# Tracing substitutions in a nanobody against a GIY-YIG nuclease family protein

The target was a GIY-YIG nuclease family protein from Pseudomonadota. The site addressed by the binder, a nanobody (VHH), was a patch of helices and their adjoining loops. All structures and binding outcomes here came from prediction, and none was measured.

Target sequence: MAVGAKDVVPNSGKTAVYSSTAEAGTVQYVGITDNIEARSAAHLSQKGIEIDAIPGLQNISRSDARAVEQVLIEYNGLDKNGGSLINKINSISTANPIYAQSLSRGTALLKAIGYPGFK

Starting nanobody: EVQLVESGGGVVQPGGSLRLSCAASGFDIGIGIMYWYRQAAGIERELIARITGPGNIAYVDSVKGRFTISRDNSENTMYLQMNSLRAEDTGLYYCAKLEYDGSPDDDAKIWGQGTLVTVSS

The predicted pose of the binder on its target:
Amino acid sequence: MAVGAKDVVPNSGKTAVYSSTAEAGTVQYVGITDNIEARSAAHLSQKGIEIDAIPGLQNISRSDARAVEQVLIEYNGLDKNGGSLINKINSISTANPIYAQSLSRGTALLKAIGYPGFK
Amino acid sequence: EVQLVESGGGVVQPGGSLRLSCAASGFDIGIGIMYWYRQAAGIERELIARITGPGNIAYVDSVKGRFTISRDNSENTMYLQMNSLRAEDTGLYYCAKLEYDGSPDDDAKIWGQGTLVTVSS
């Protein structure tokens, strides 16, 4: 049979997707960056949170990183929508003509790396 | 096309139990937030429970300890188990999901048709 989701690989680039997890194991922030070290220092000093790059989602294109970021925002939920994230806004507007394609792409990438909850 | 169909409502005596179902189609209920709301006659819909993608659950105080939200992702169905029902639980019960409608700050929802729960002695 066709080799489905495991053939999905991110496009190359210099962007990483990262998340921050609270002590209870709940994801509290998601984001993307071209410099994880600088971003980590900024988040620690400005918000008091620690971030980690998501394995398999480093050195990828910015468009792939944004797609994954939006899927994770919807998965965990913004605080205003009853979710756990302290993020304030969505990564990709639903008015953007690539929104549906981006959600599909981001979902496929998360499945390919075995991200928890994505089969 | 996104659809939500509630079922399981009925007439029950105070102290009784009901289990509501929310069958979803057109999307995967496991990858976003789902909600239960209820609406008594003459009042706005009130949120009573929600569950996130990872499974984080919250309830309003008036139902805590009596109602349990759950889902079966393989059947694409969310449930609300309602125990120790009271007269004030009477109303039309809706499930809902977020509608991402092109506004970054909009939290509009897609609703089912509702299922009626009547608690009477």

Numbering runs sequentially along each chain and follows no antibody scheme. In the starting model, CDR1 laid Ile31 against target Phe118 and Ile33 against target Gly77 and Asn81, while Tyr35 hydrogen-bonded to the Asn81 backbone. CDR2 engaged target Tyr75, Asn76 and Gly82, and CDR3 reached target Glu74, Lys80, Asn81 and Thr94. Each mutant was compared with the parent sequence, meaning the best design up to that point.

## I33Y

I33Y, in CDR1, was predicted to destabilize the complex severely. The isoleucine had rested on target Gly77 and Asn81, and with tyrosine the nanobody could not be placed reliably. A larger ring may be hard to fit so close to the target's main chain.

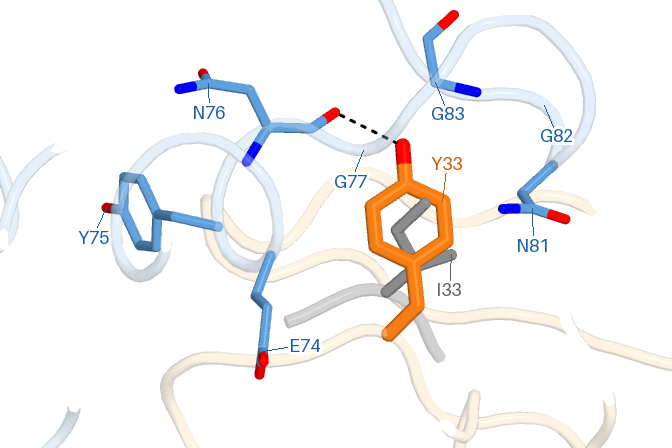
I33Y, with the old side chain gray, the new one orange, and target residues including Gly77 and Asn81 blue. Only one of the repeated predictions is pictured each time, with dashes for its possible hydrogen bonds; the text goes by what most predictions agree on, which may be fewer bonds.

## G26W and I33Y

Together, the CDR1 substitutions G26W and I33Y left predicted affinity about the same, and the parent sequence was retained. Where Gly26 had lacked a consistent partner, Trp26 lay against target Ala100. Tyr33 touched target Gly77 and hydrogen-bonded to the Asn76 backbone.

The nanobody also shifted. Its Val2 met target Thr94 and Tyr99, and its Lys97 formed a salt bridge with target Glu74, but Tyr35 and Arg50 released the target backbone at Asn81 and Gly82. The tyrosine apparently fitted by trading one set of contacts for another.

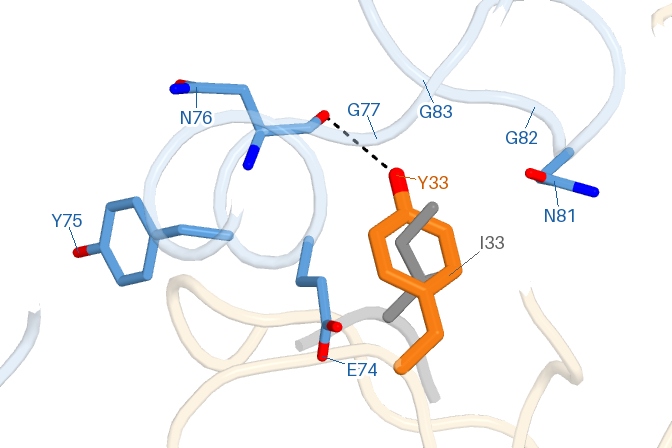
I33Y in the double mutant, with target Asn76, Gly77 and Asn81.

## G32E

G32E came out far behind in the prediction. Gly32 of CDR1 had only grazed target Glu74, and the mutant gave no dependable binding arrangement. Repulsion between neighboring carboxylates was a plausible cause, as was the loss of glycine's backbone freedom.

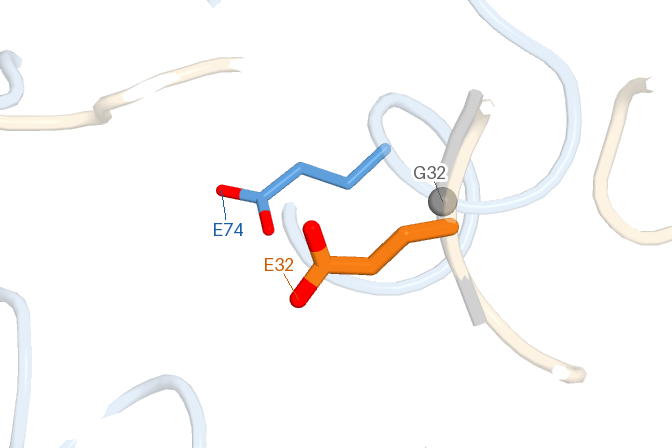
G32E beside target Glu74.

## D101N

Predicted affinity was higher with D101N, in CDR3, and this mutant became the parent sequence. Both aspartate and asparagine hydrogen-bonded through their backbone to target Thr94, so the contacts did not explain the gain. Removing a negative charge from a loop that passed target Glu74 may have contributed.

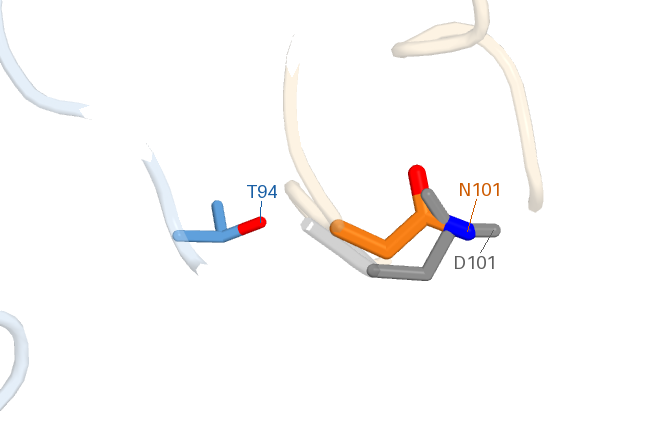
D101N with target Thr94.

## G26W and I33Y on the Asn101 background

On the new parent sequence, G26W with I33Y was expected to hurt badly. Ile33 had again been seated on target Gly77 and Asn81, with Gly26 making no lasting contact, but this time no credible alternative placement emerged. The earlier accommodation of this pair seems to have been fragile.

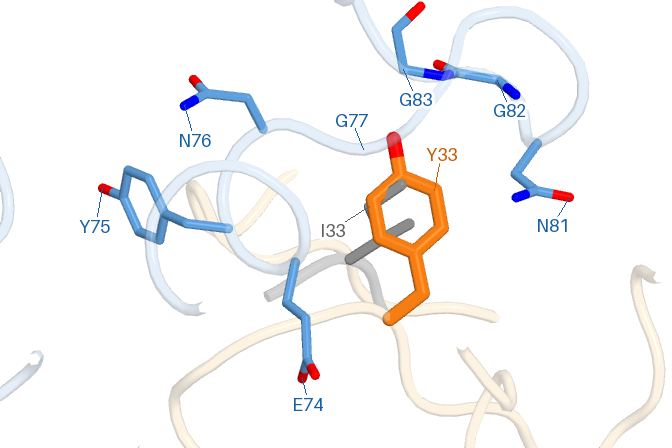
I33Y near target Gly77, Asn81 and Gly82.

## I33Y and D107G

Combining I33Y with D107G, in CDR3, made predicted affinity much lower. Ile33 had contacted target Gly77 and Asn81, while Asp107 had merely brushed Asn81. The mutant had no trustworthy docked structure. Since I33Y alone had behaved similarly, little could be concluded about the glycine.

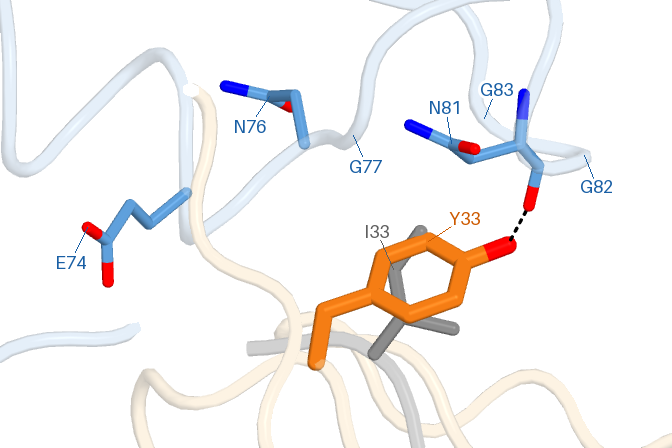
I33Y among target Asn76, Gly77 and Asn81.

## Y100A and G102D

The CDR3 pair Y100A and G102D was predicted to destabilize the complex strongly. Tyr100 had lain against target Glu74 and Thr94, and the backbones of binder residues 100 to 102 had all hydrogen-bonded to Thr94. Those bonds disappeared. Ala100 instead touched target Tyr99, and Asp102 leaned on and hydrogen-bonded to target Ser93. The new contacts apparently could not replace the aromatic ring and the hold on Thr94, although neither substitution was tested alone.

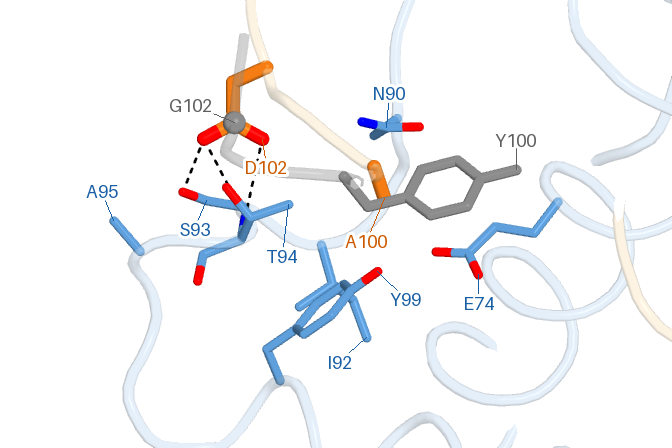
Y100A and G102D with target Glu74, Ser93, Thr94 and Tyr99.

## I33Y on the Asn101 background

By itself, I33Y again fell far behind in the prediction. The isoleucine's fit against target Gly77 and Asn81 gave way to an uncertain placement of the whole nanobody, suggesting that Asn101 had made no extra room for the ring.

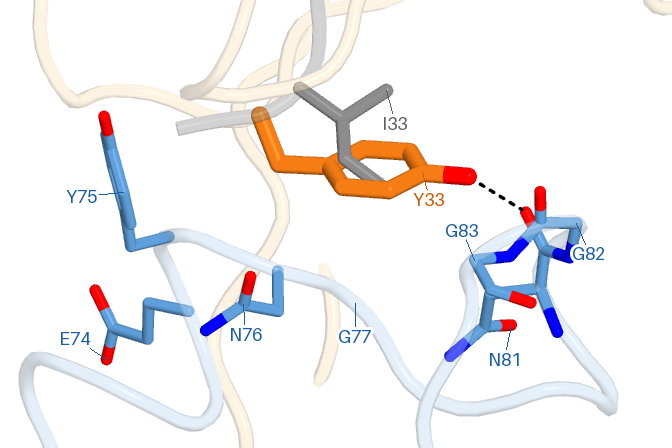
I33Y with target residues including Tyr75, Gly77 and Asn81.

## N101P

N101P was expected to hurt. Pro101 made contact with target Glu74, but the backbone hydrogen bond from Asn101 to target Thr94 was lost, along with those from its neighbors Tyr100 and Gly102. Proline lacks an amide hydrogen and restricts the main chain, so it probably disturbed how this whole stretch faced Thr94.

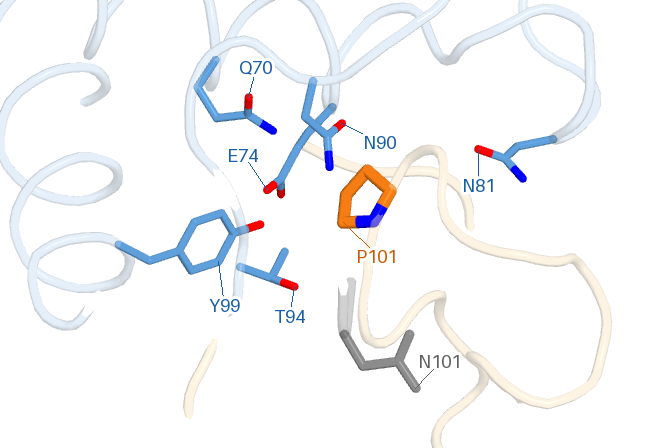
N101P, with the old binder laid onto the new pose, near target Glu74 and Thr94.

## R50Y and P104W

With R50Y in CDR2 and P104W in CDR3, predicted affinity was lower. Tyr50 reproduced the arginine's contact with target Gly82, including the hydrogen bond to its backbone. Trp104 gave up the proline's backbone bond to target Lys80 and spread across target Ile89, Ser91, Ile92 and Ser93. That broader coverage brought no net benefit, and the cost could have come from either substitution.

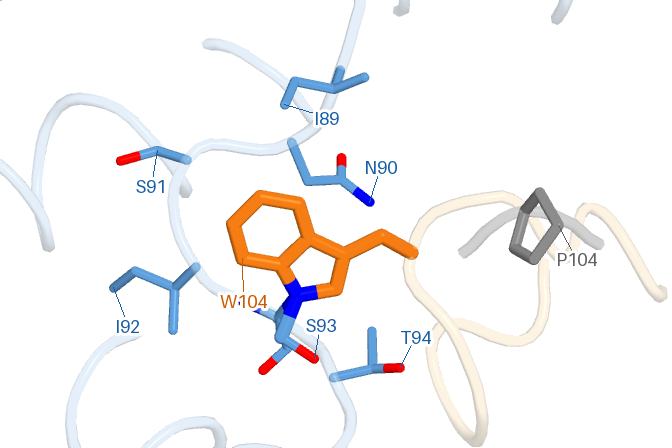
P104W, with the old binder superposed on the new pose, beside target Ile89, Ser91, Ile92 and Ser93.

## D105M

D105M made essentially no difference to the prediction and was not carried forward. In this parent sequence, Asp105 of CDR3 had no persistent contact with the target. Met105 hydrogen-bonded to target Lys80, but through its backbone, which suggested that the side chain itself had little to do.

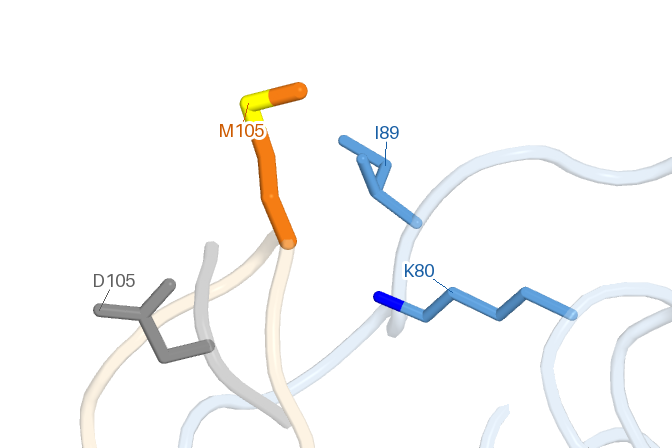
D105M, with the old binder overlaid on the new pose, near target Lys80 and Ile89.

## G32E on the Asn101 background

Here G32E was predicted to destabilize the complex. Glycine had lightly touched target Glu74 and Tyr75, whereas the glutamate put its negative charge close to Glu74, supporting the idea of repulsion. Binder Ile33 slid from target Gly77 and Asn81 to Gly82. In CDR3, Tyr100 picked up target Tyr99, while Gly102 lost its bond to target Thr94.

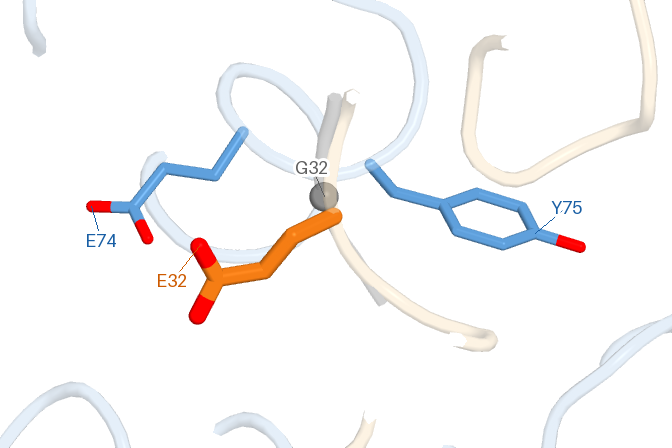
G32E next to target Glu74 and Tyr75.

## I33V

The conservative substitution I33V came out behind in the prediction. One carbon smaller, valine only skimmed target Glu74, Asn76, Gly77 and Asn81, where isoleucine had sat firmly on the last two. Binder Tyr100 gained contact with target Tyr99, but both it and Asn101 lost their backbone bonds to target Thr94. Taken with the tyrosine mutants, this implied a narrow size preference at position 33 in this binding orientation.

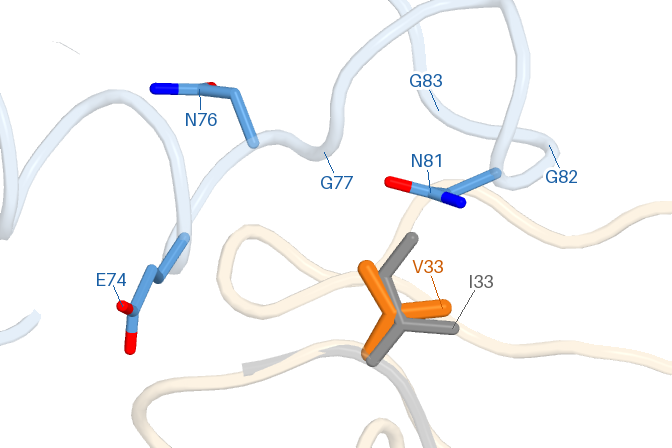
I33V facing target Glu74, Asn76, Gly77 and Asn81.

## Y35L and D107N

Predicted affinity dropped sharply with Y35L and D107N. Tyr35 had hydrogen-bonded to the backbone of target Asn81, a residue that Asp107 only just reached, and the mutant could not be docked convincingly. Leucine has no hydroxyl to make that bond, so it was the likelier cause, though the pairing left this unproven.

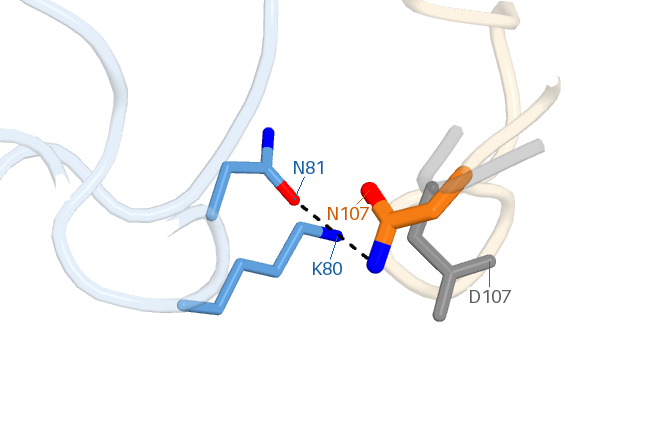
D107N near target Lys80 and Asn81.

## L98P

L98P, near the start of CDR3, was predicted to stabilize the complex and joined D101N in the parent sequence. Proline rested on target Asn81 just as leucine had, and the differences lay mostly farther along the loop. Tyr100 now bonded main chain to main chain with target Thr94, while the backbones of Gly102 and Ser103 bonded to target Asn90 and Lys80, respectively.

In exchange, binder Asn101 and Gly102 let go of Thr94, and Pro54 in CDR2 left target Asn76. The proline may have favored a loop shape better matched to the site. Its effect was opposite to that of proline at position 101, which had replaced a residue whose backbone was bonding to the target.

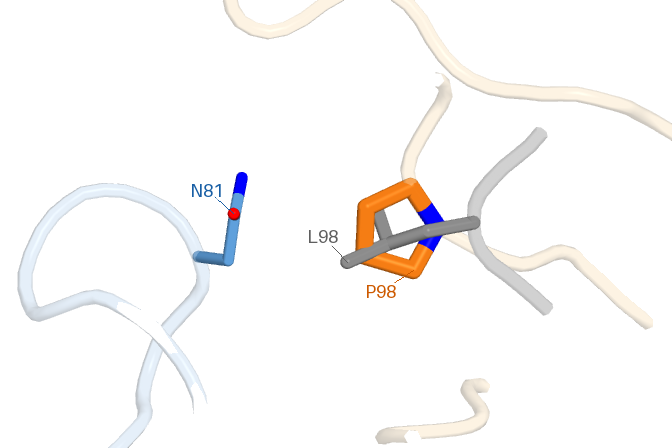
L98P against target Asn81.

## R50K and P104S

R50K with P104S came out ahead in the prediction, and both substitutions were carried forward. Lys50 preserved the arginine's positive charge, its contact with target Gly82 and its hydrogen bond to that backbone. Pro104 had by now been lying on target Ile89, whereas Ser104 made only glancing contact with target Lys80. Backbone bonds from binder Gly102 to target Asn90 and from binder Asp106 to Lys80 were lost. The contacts offered no clear reason for the improvement, and neither substitution could be credited separately.

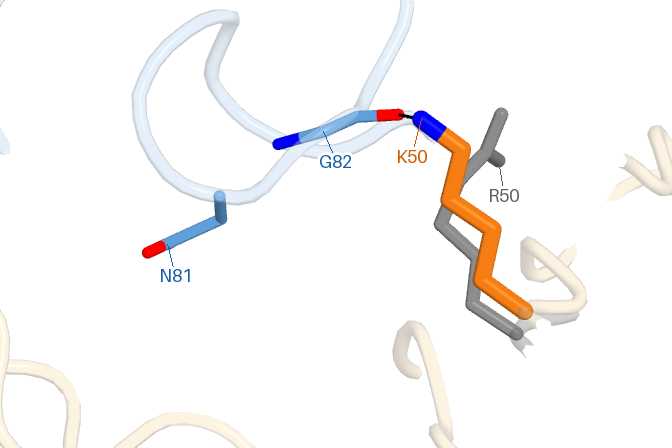
R50K with target Asn81 and Gly82.

## P54R and Y100G

The mutant carrying P54R and Y100G was expected to bind far more weakly. Pro54 had sat against target Tyr75, and Tyr100 had covered target Glu74 and Asn90 while pairing with the Thr94 backbone. No reliable complex was obtained. Glycine would remove the ring and loosen CDR3, and arginine would put a long, charged chain at a compact CDR2 contact, so either could have been responsible.

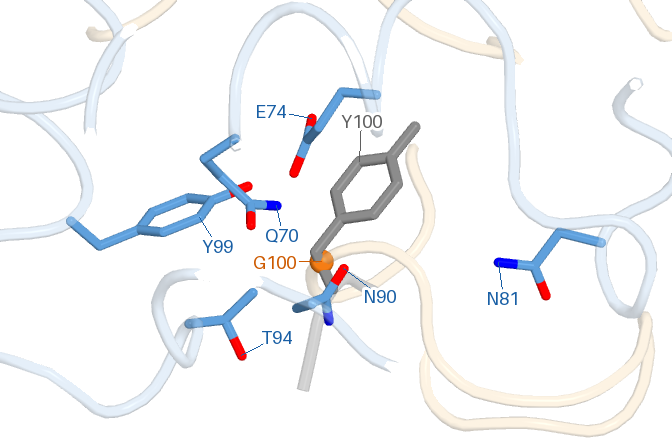
Y100G among target Glu74, Asn90 and Thr94.

## S104T and D107Y

S104T and D107Y, both in CDR3, were together expected to hurt considerably. Thr104 brushed target Lys80 as serine had, and Tyr107 lay against Lys80 as aspartate had, so the contacts alone did not account for the drop. Losing a negative charge beside that lysine was one possibility, but an effect of the branched threonine could not be excluded.

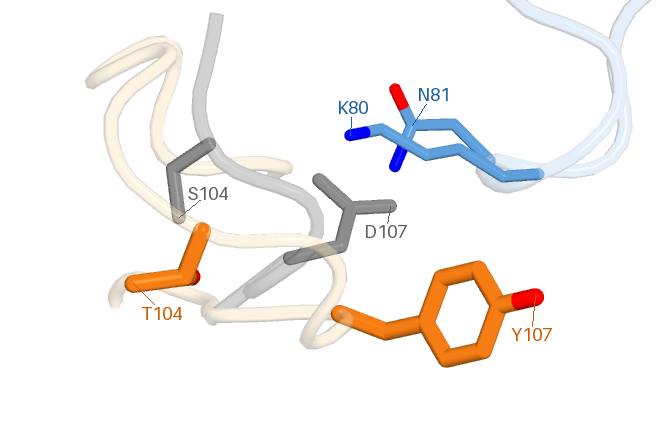
D107Y and S104T beside target Lys80 and Asn81.

## The design with R50K, L98P, D101N and P104S

The best design carried R50K, L98P, D101N and P104S. It came out far ahead of the starting nanobody in the prediction, and its interface was modelled with confidence.

Final nanobody: EVQLVESGGGVVQPGGSLRLSCAASGFDIGIGIMYWYRQAAGIERELIAKITGPGNIAYVDSVKGRFTISRDNSENTMYLQMNSLRAEDTGLYYCAKPEYNGSSDDDAKIWGQGTLVTVSS

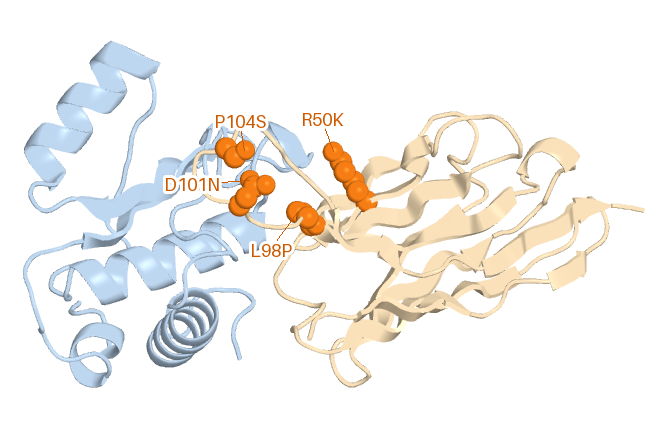
The whole final complex, with the target pale blue, the binder pale orange and the side chains that differ from the start as orange spheres.

## What this target wants from a binder

The predictions favored a binder that fitted closely to the target's exposed main chain. Around target Asn81 and Gly82, that meant a medium-sized aliphatic side chain in Ile33, a hydrogen-bonding one in Tyr35, and a long donor at position 50, lysine in the best design. Binder Ile31 on target Phe118, and Gly53 and Pro54 at target Tyr75, completed that side of the interface, although none of these was varied alone.

In CDR3, the predictions favored proline over leucine at 98 and neutral asparagine at 101. The best design kept aromatic Tyr100 across target Glu74 and Asn90, with its backbone bonded to target Thr94, and held small Ser104 and acidic Asp107 near target Lys80. The evidence for those three side chains came only from paired substitutions.

The predictions argued against an acid at binder position 32 beside target Glu74, a smaller or much bulkier residue at 33, and proline at 101. Mutants that removed Tyr35, Tyr100 or Asp107 alongside another substitution also fell far behind. Added bulk never improved predicted affinity, even when it made new contacts, and the gains came from modest substitutions that kept the hold on target Asn81, Gly82 and Thr94.